Side-chain changes in a nanobody against mouse CEACAM5

The target was the Ig-like V-type domain of the mouse cell adhesion molecule CEACAM5.

Target sequence: DQLIIVPVPRNIAVGKSVLLLVCNVPKDVQTIFWYKSVYRTDIFKIAEYSRSMESTIWGLAHSGKEMVYTNGSLLIQNVTEHDAGLYMLEILHKDYKLERAHVQVH

Starting nanobody sequence: QVQLVESGGGVVQPGRSLRLSCAASGFDVSSDPMGWYRQAPGKQRELVASIGPNGGGTNYADSVKGRFTISRDNSKNTMYLQMNSLKPEDTAVYYCAWERDYYPGFLHDSFYWGQGTQVTVSS

The predicted pose of the binder on its target:
């Protein structure tokens, strides 16, 4: 029942894609937010995905290489070594509670 | 308090150029990403262009690639958007945006917007 992010593949390959697969997504999701680290300590928004509108508003950390799937999973295409790092998923429930998960991408 | 003031909007004919400016005051924004969003009537606000700290790492929406150029001058605490080859579909209110380092629980408080500047492209 825990929100889990599984990188596929677990280690990135430069020039290929990595999928940050989201598992155990609750049914009552309103909004999904993706963030990534910049300079290890600074975290900025990649995307805000509205479940009801099935639409994405890109954040300032968006690199042009990302896609957000309807289940909230994040695809990063044409990866470079700079795409490694900490990624954070934040889910806003319809009752306004927040749920978080993190994953380190190598 | 951080204030972001956009300027440079106006009414222009298709094919012409405009340069938008965003002056930041009350805080040094040079270490943070900044960008431009736009919102046309009846449409969702969309990211047009973004620029990383120290001017690195630019990104553009597909609809503006090759026509728009984002830049920043950290000595003036100012960001710019050069908009060339303007089209009627570029008509929108353009907003300057700045994001401080995010903390959990500050989802929307870390993101700052200006008041917007209207750009209208029509014959």

All structures and binding effects here are model predictions, and experiments might show otherwise.

Engineered into the starting nanobody, G52L tightened predicted binding greatly. Gly52, in CDR2, had made no steady contact, whereas leucine packed against the target's Val38. Pairing two hydrophobic side chains probably helped by shielding both from water. The binder's Asn54 also gained contact with target Tyr39, and its Tyr102 with target Glu90. This mutant became the reference, the design on which further changes were made and against which they were judged.

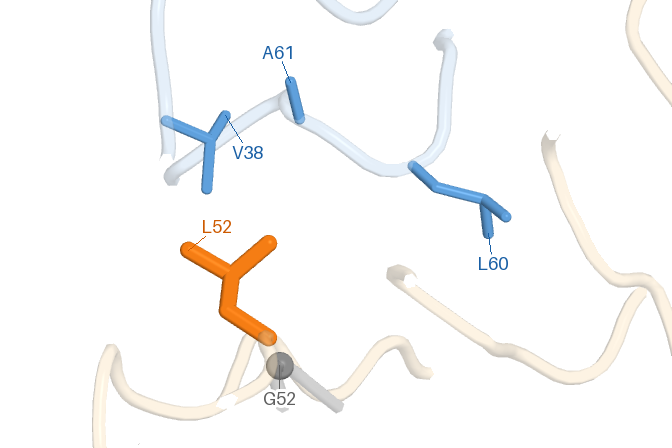
G52L near target Val38, Leu60 and Ala61, with the old side chain gray, the new one orange and target residues blue. Only one of the repeated predictions is pictured each time, with dashes for its possible hydrogen bonds; some don't hold up in repeat predictions, and the text doesn't count them.

With G35W in CDR1, the binder was predicted to hold the target far more loosely. Gly35 had only grazed target Leu60, and with tryptophan the complex could not be modelled confidently. There was probably no room for so large a ring, and glycine stayed.

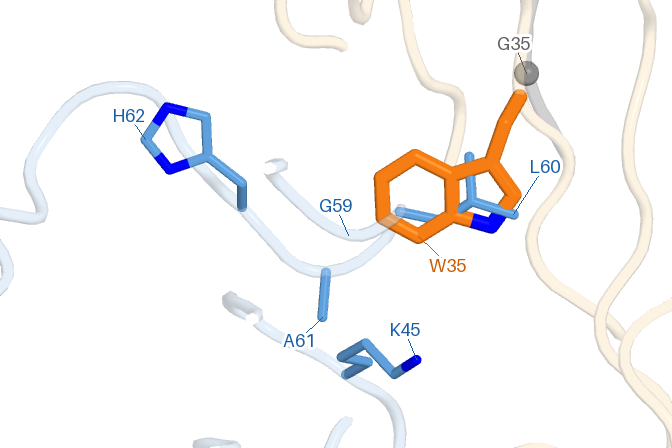
G35W laid onto the earlier design's pose, near target Lys45, Leu60 and His62.

R100K and Y102K, both in CDR3, together appeared to leave predicted binding about the same. Binder position 100 brushed target Phe44 either way. Tyr102 had contacted the target's Tyr35, Ile43, Met88 and Glu90, with hydrogen bonds to its Glu90, Arg100 and Ile43 backbone. Lysine kept only the Tyr35 contact. New packing by binder Leu107 against target Tyr35 and Met88 may have compensated. Neither change was kept.

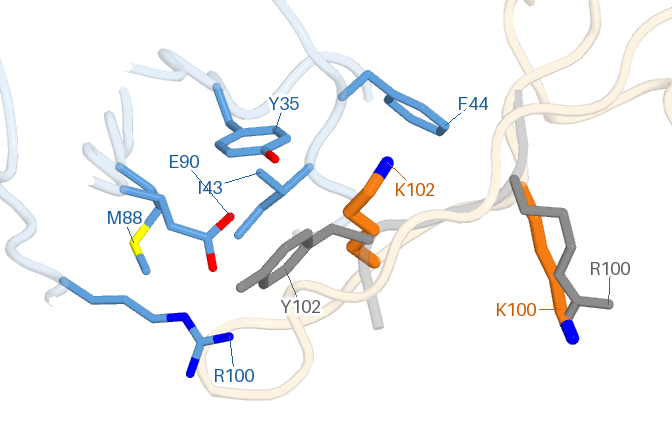
R100K and Y102K near target Tyr35, Ile43, Phe44 and Glu90.

The CDR3 pair Y102F and S110N roughly matched the reference in predicted binding. Phenylalanine lacks tyrosine's hydroxyl and lost the hydrogen bonds to target Glu90 and Arg100, but retained the backbone bond to Ile43 and the packing against Ile43 and Met88. Binder position 110 made no steady contact with either side chain. The hydroxyl thus seemed dispensable, and the reference stood.

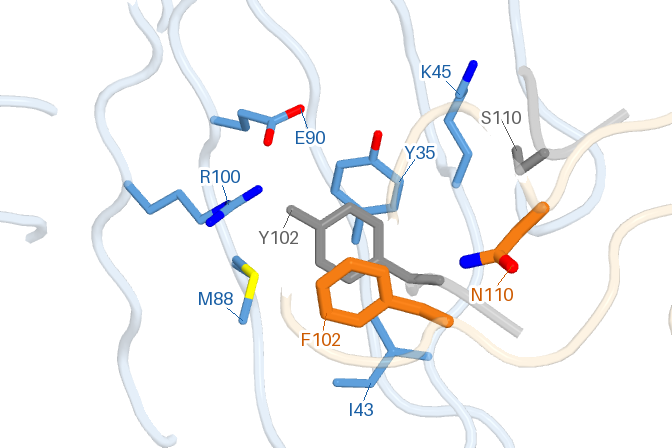
Y102F and S110N near target Ile43, Met88, Glu90 and Arg100.

When P33L in CDR1 and E99Y in CDR3 went in, the reference remained by far the better predicted binder. Pro33 had rested against target Phe44 and Leu60, while Glu99 had contacted target Phe44 and Lys45 and hydrogen-bonded to the Lys45 backbone. The mutant could not be placed reliably. Either larger side chain might have crowded this patch, and both were dropped.

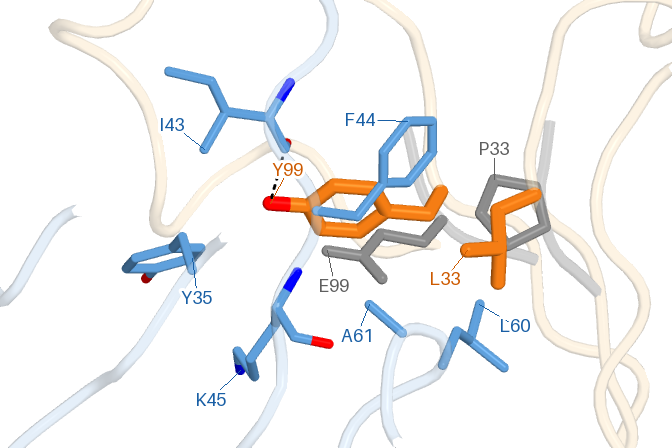
P33L and E99Y near target Phe44, Lys45 and Leu60.

The N59Q mutant showed reduced binding in the model. In CDR2, Asn59 had hydrogen-bonded to the backbone of target His62 and Gly64. Glutamine lay against target Ser63 and Gly64 but made neither bond, suggesting that its extra methylene carried the amide out of position on this loop. Asparagine was retained.

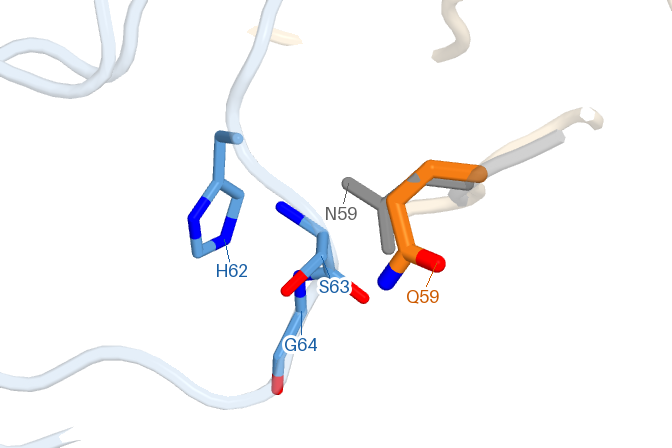
N59Q beside target His62, Ser63 and Gly64.

Built into the reference together, N54M and D101P tightened predicted binding. In CDR2, methionine kept the contact with target Tyr39, offering the ring a less polar partner. In CDR3, proline gave up a hydrogen bond to the target's Ile43 backbone, but removed a negative charge beside its Asp42 and packed against both Asp42 and Phe44. Better packing, relief of repulsion or both could explain the gain. This mutant became the reference.

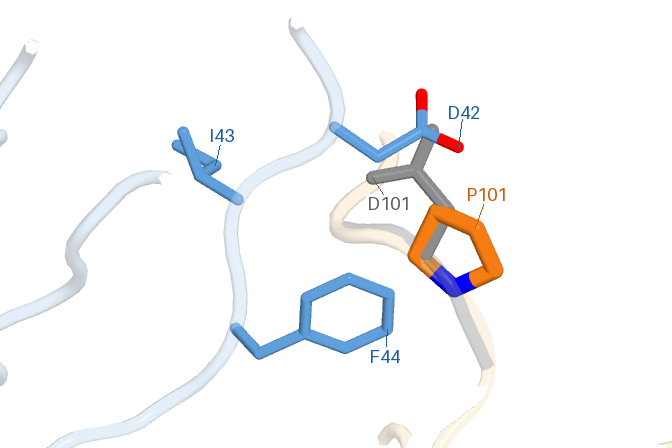
D101P beside target Asp42, Ile43 and Phe44.

Once E99M was introduced, the binder was predicted to bind far more loosely. Methionine still lay against target Phe44 and Lys45, but the hydrogen bond to the Lys45 backbone disappeared, as did one between binder framework residue Gln44 and target Ser55. Packing alone apparently could not replace the carboxylate, so Glu99 stayed.

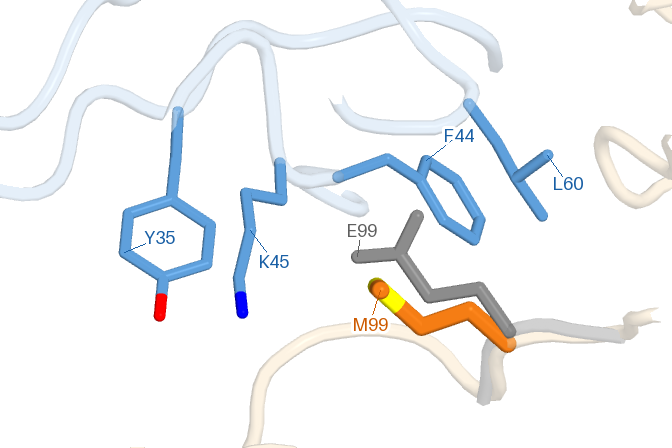
E99M near target Tyr35, Phe44, Lys45 and Leu60.

M54N combined with F111L appeared to impair modelled binding. The restored asparagine still touched target Tyr39. In CDR3, Phe111 had spanned target Lys45 and Leu60, whereas the smaller leucine reached only Leu60. Binder Gln44 lost its bond to target Ser55, although binder Asn59 regained one to target Gly64. The cost could not be assigned to one change, and neither was kept.

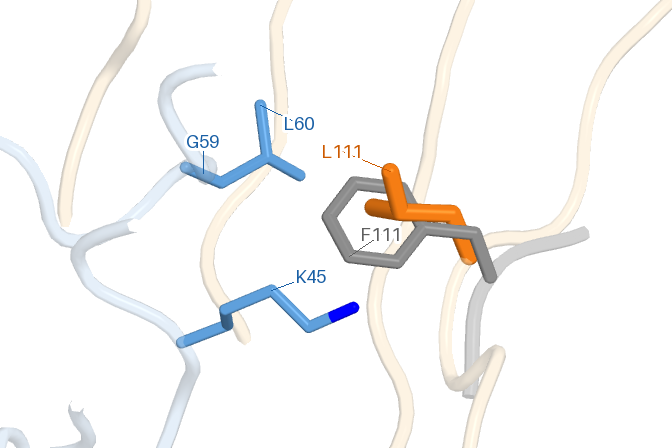
F111L near target Lys45, Gly59 and Leu60.

The pair P53A and G105F came out about level with the reference in predicted binding. In CDR2, alanine traded proline's packing against target Val38 for a hydrogen bond from its own backbone to target Tyr39. In CDR3, Gly105 had skimmed target Arg100, and phenylalanine found no steady partner despite its size. The reference was unchanged.

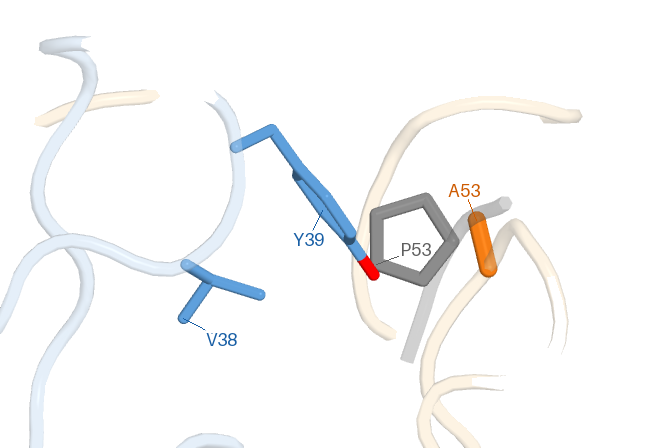
P53A beside target Val38 and Tyr39.

When E99L was made, the reference was again much the better predicted binder and was retained. No reliable arrangement of the complex emerged. Leucine's branched hydrocarbon side chain cannot hydrogen-bond to the target's Lys45 backbone, which strengthened the inference that glutamate's polar tip mattered.

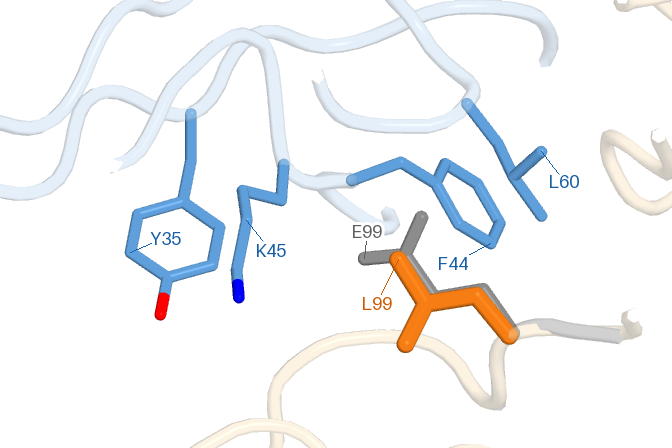
E99L near target Tyr35, Phe44, Lys45 and Leu60.

The CDR1 mutant carrying D32Y and P33L showed greatly reduced predicted binding and was set aside. Tyrosine lost the contact that Asp32 had made with target Phe44. Leucine kept proline's contacts with target Phe44 and Leu60 and even added Ala61, so the contacts did not readily explain so large a drop. Proline's rigid ring may have been holding the loop in shape.

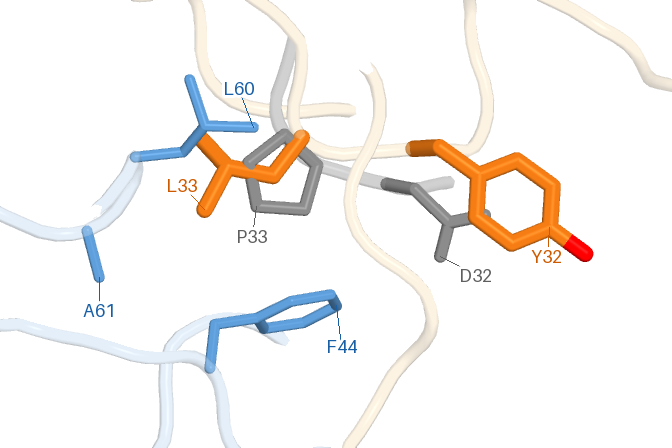
D32Y and P33L near target Phe44, Leu60 and Ala61.

Placed in CDR3 of the reference, P104D roughly preserved predicted binding. Proline had scarcely reached target Arg100, whereas aspartate formed a salt bridge with it. Such a pair may gain little overall, because both charges must shed some water to meet. The change was not carried forward.

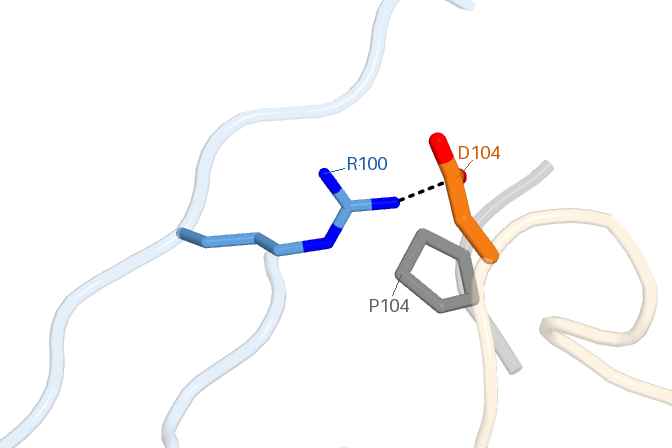
P104D beside target Arg100.

With D32Y and M34T in CDR1, the binder was expected to bind much as before. This time tyrosine maintained the contact with target Phe44, and threonine, like methionine, only brushed target Leu60. Binder Pro33 gained a contact with target Val38 without evident benefit. The reference stood.

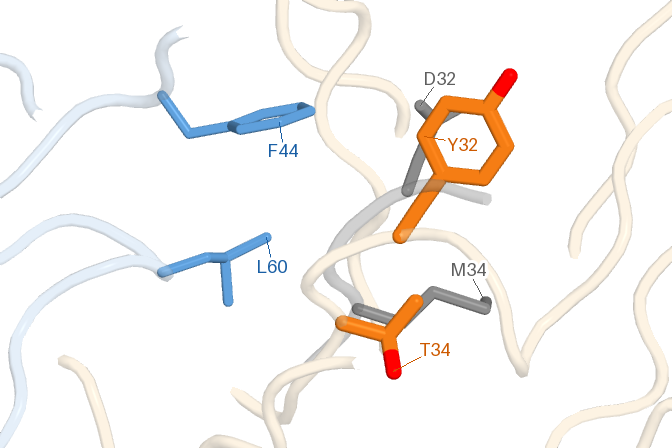
D32Y and M34T near target Phe44 and Leu60.

N59T together with P101Y appeared to weaken predicted binding. Threonine preserved the hydrogen bond to the target's His62 backbone, and tyrosine contacted target Asp42 and Phe44 just as proline had. The contacts therefore left the decline unexplained, though losing proline's restraint on CDR3 was one possibility. Both changes were discarded.

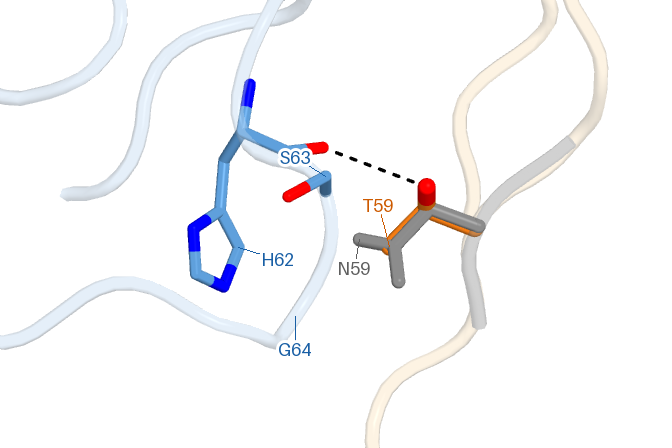
N59T beside target His62, Ser63 and Gly64.

The pair Y102V and F111W fell far short of the reference in predicted binding. Valine held none of Tyr102's contacts, while tryptophan kept target Lys45 and Leu60 and added Gly59. The binder's Leu47 and Asn59 also lost interactions with target His62. Valine's short reach, tryptophan's bulk or both may have shifted the binder, and neither was kept.

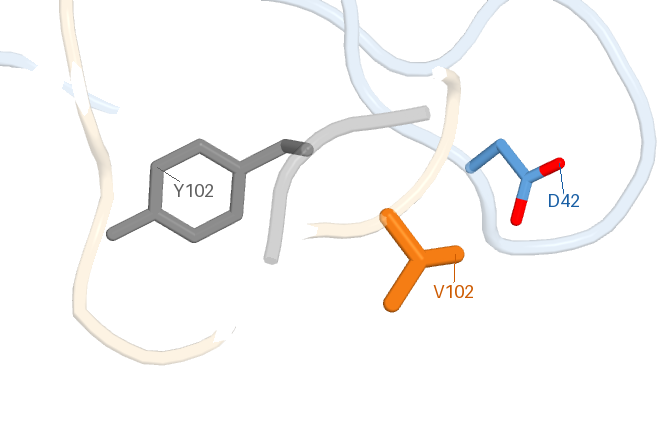
Y102V near target Asp42, with the old binder laid onto the new pose.

When E99Y and P104S were combined, the reference stayed far ahead as a predicted binder and was kept. The mutant could not be positioned with confidence. Since binder position 104 had tolerated aspartate, the likelier cause was replacing Glu99, and its bond to the target backbone, with a bulky ring.

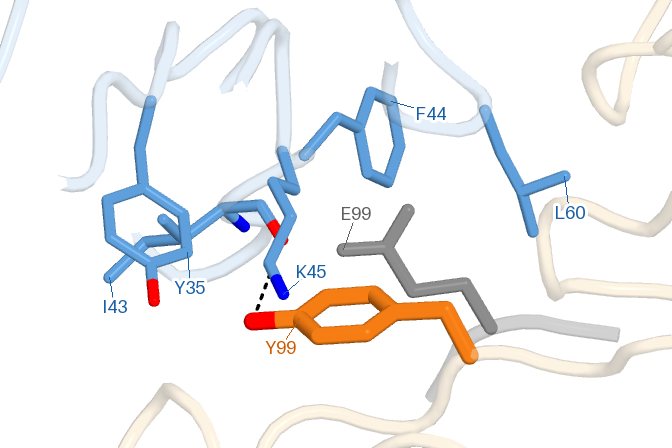
E99Y near target Ile43, Phe44, Lys45 and Leu60.

The single D32Y mutant showed essentially unchanged predicted binding and was not adopted. Tyrosine lay against target Phe44, as aspartate had. Its neutrality here suggested that P33L, alone or in combination with it, had caused the large loss when the two were paired.

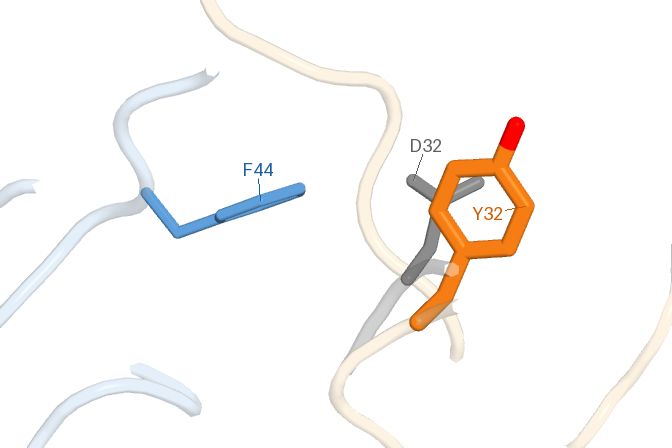
D32Y beside target Phe44.

Introduced into the reference, R100S left predicted binding about the same. Both arginine and serine made only glancing contact with target Phe44, so the long, charged side chain seemed to contribute little. Binder Asp32 came near the like-charged target Asp42 without an evident penalty. The change was not kept.

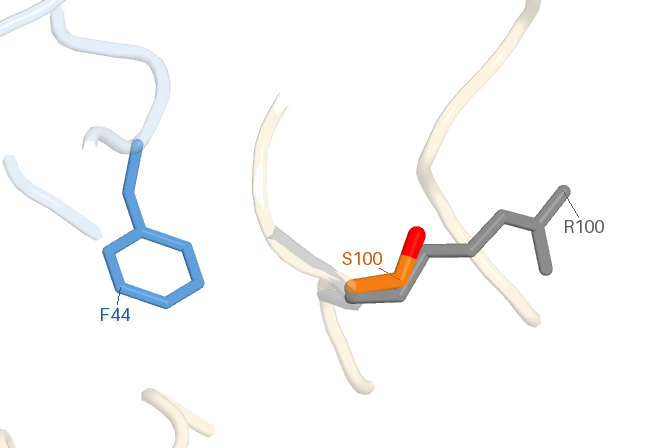
R100S beside target Phe44.

The best design overall carried G52L, N54M and D101P. It was predicted to bind far better than the starting nanobody, with moderate confidence in the modelled interface.

Final sequence: QVQLVESGGGVVQPGRSLRLSCAASGFDVSSDPMGWYRQAPGKQRELVASILPMGGGTNYADSVKGRFTISRDNSKNTMYLQMNSLKPEDTAVYYCAWERPYYPGFLHDSFYWGQGTQVTVSS

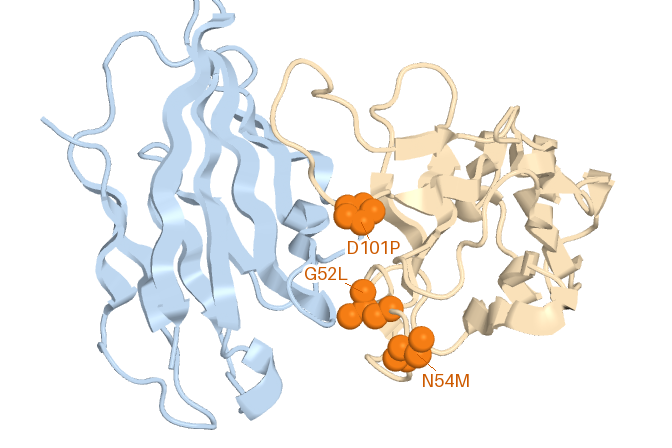
The final complex, with the target pale blue, the binder pale orange and the side chains changed by G52L, N54M and D101P as orange spheres.

For this target, the predictions favored a hydrophobic leucine at binder position 52 against target Val38. They also favored methionine at 54 against target Tyr39 together with uncharged proline at 101 beside target Asp42 and Phe44. Binder Glu99 and Asn59 seemed to supply polar groups of the right reach for the target backbone at Lys45 and His62. Paired changes supported, less directly, keeping the binder's compact Pro33 and aromatic Phe111 against target Leu60. Position 102 accepted tyrosine, phenylalanine or lysine in the combinations tried.

The predictions disfavored tryptophan at binder position 35, glutamine at 59, hydrophobic or aromatic replacements for Glu99, probably leucine at 33, and valine at 102 combined with tryptophan at 111. The changes tried at binder positions 32, 34, 53, 100, 104, 105 and 110 offered no predicted gain, even when one added a salt bridge.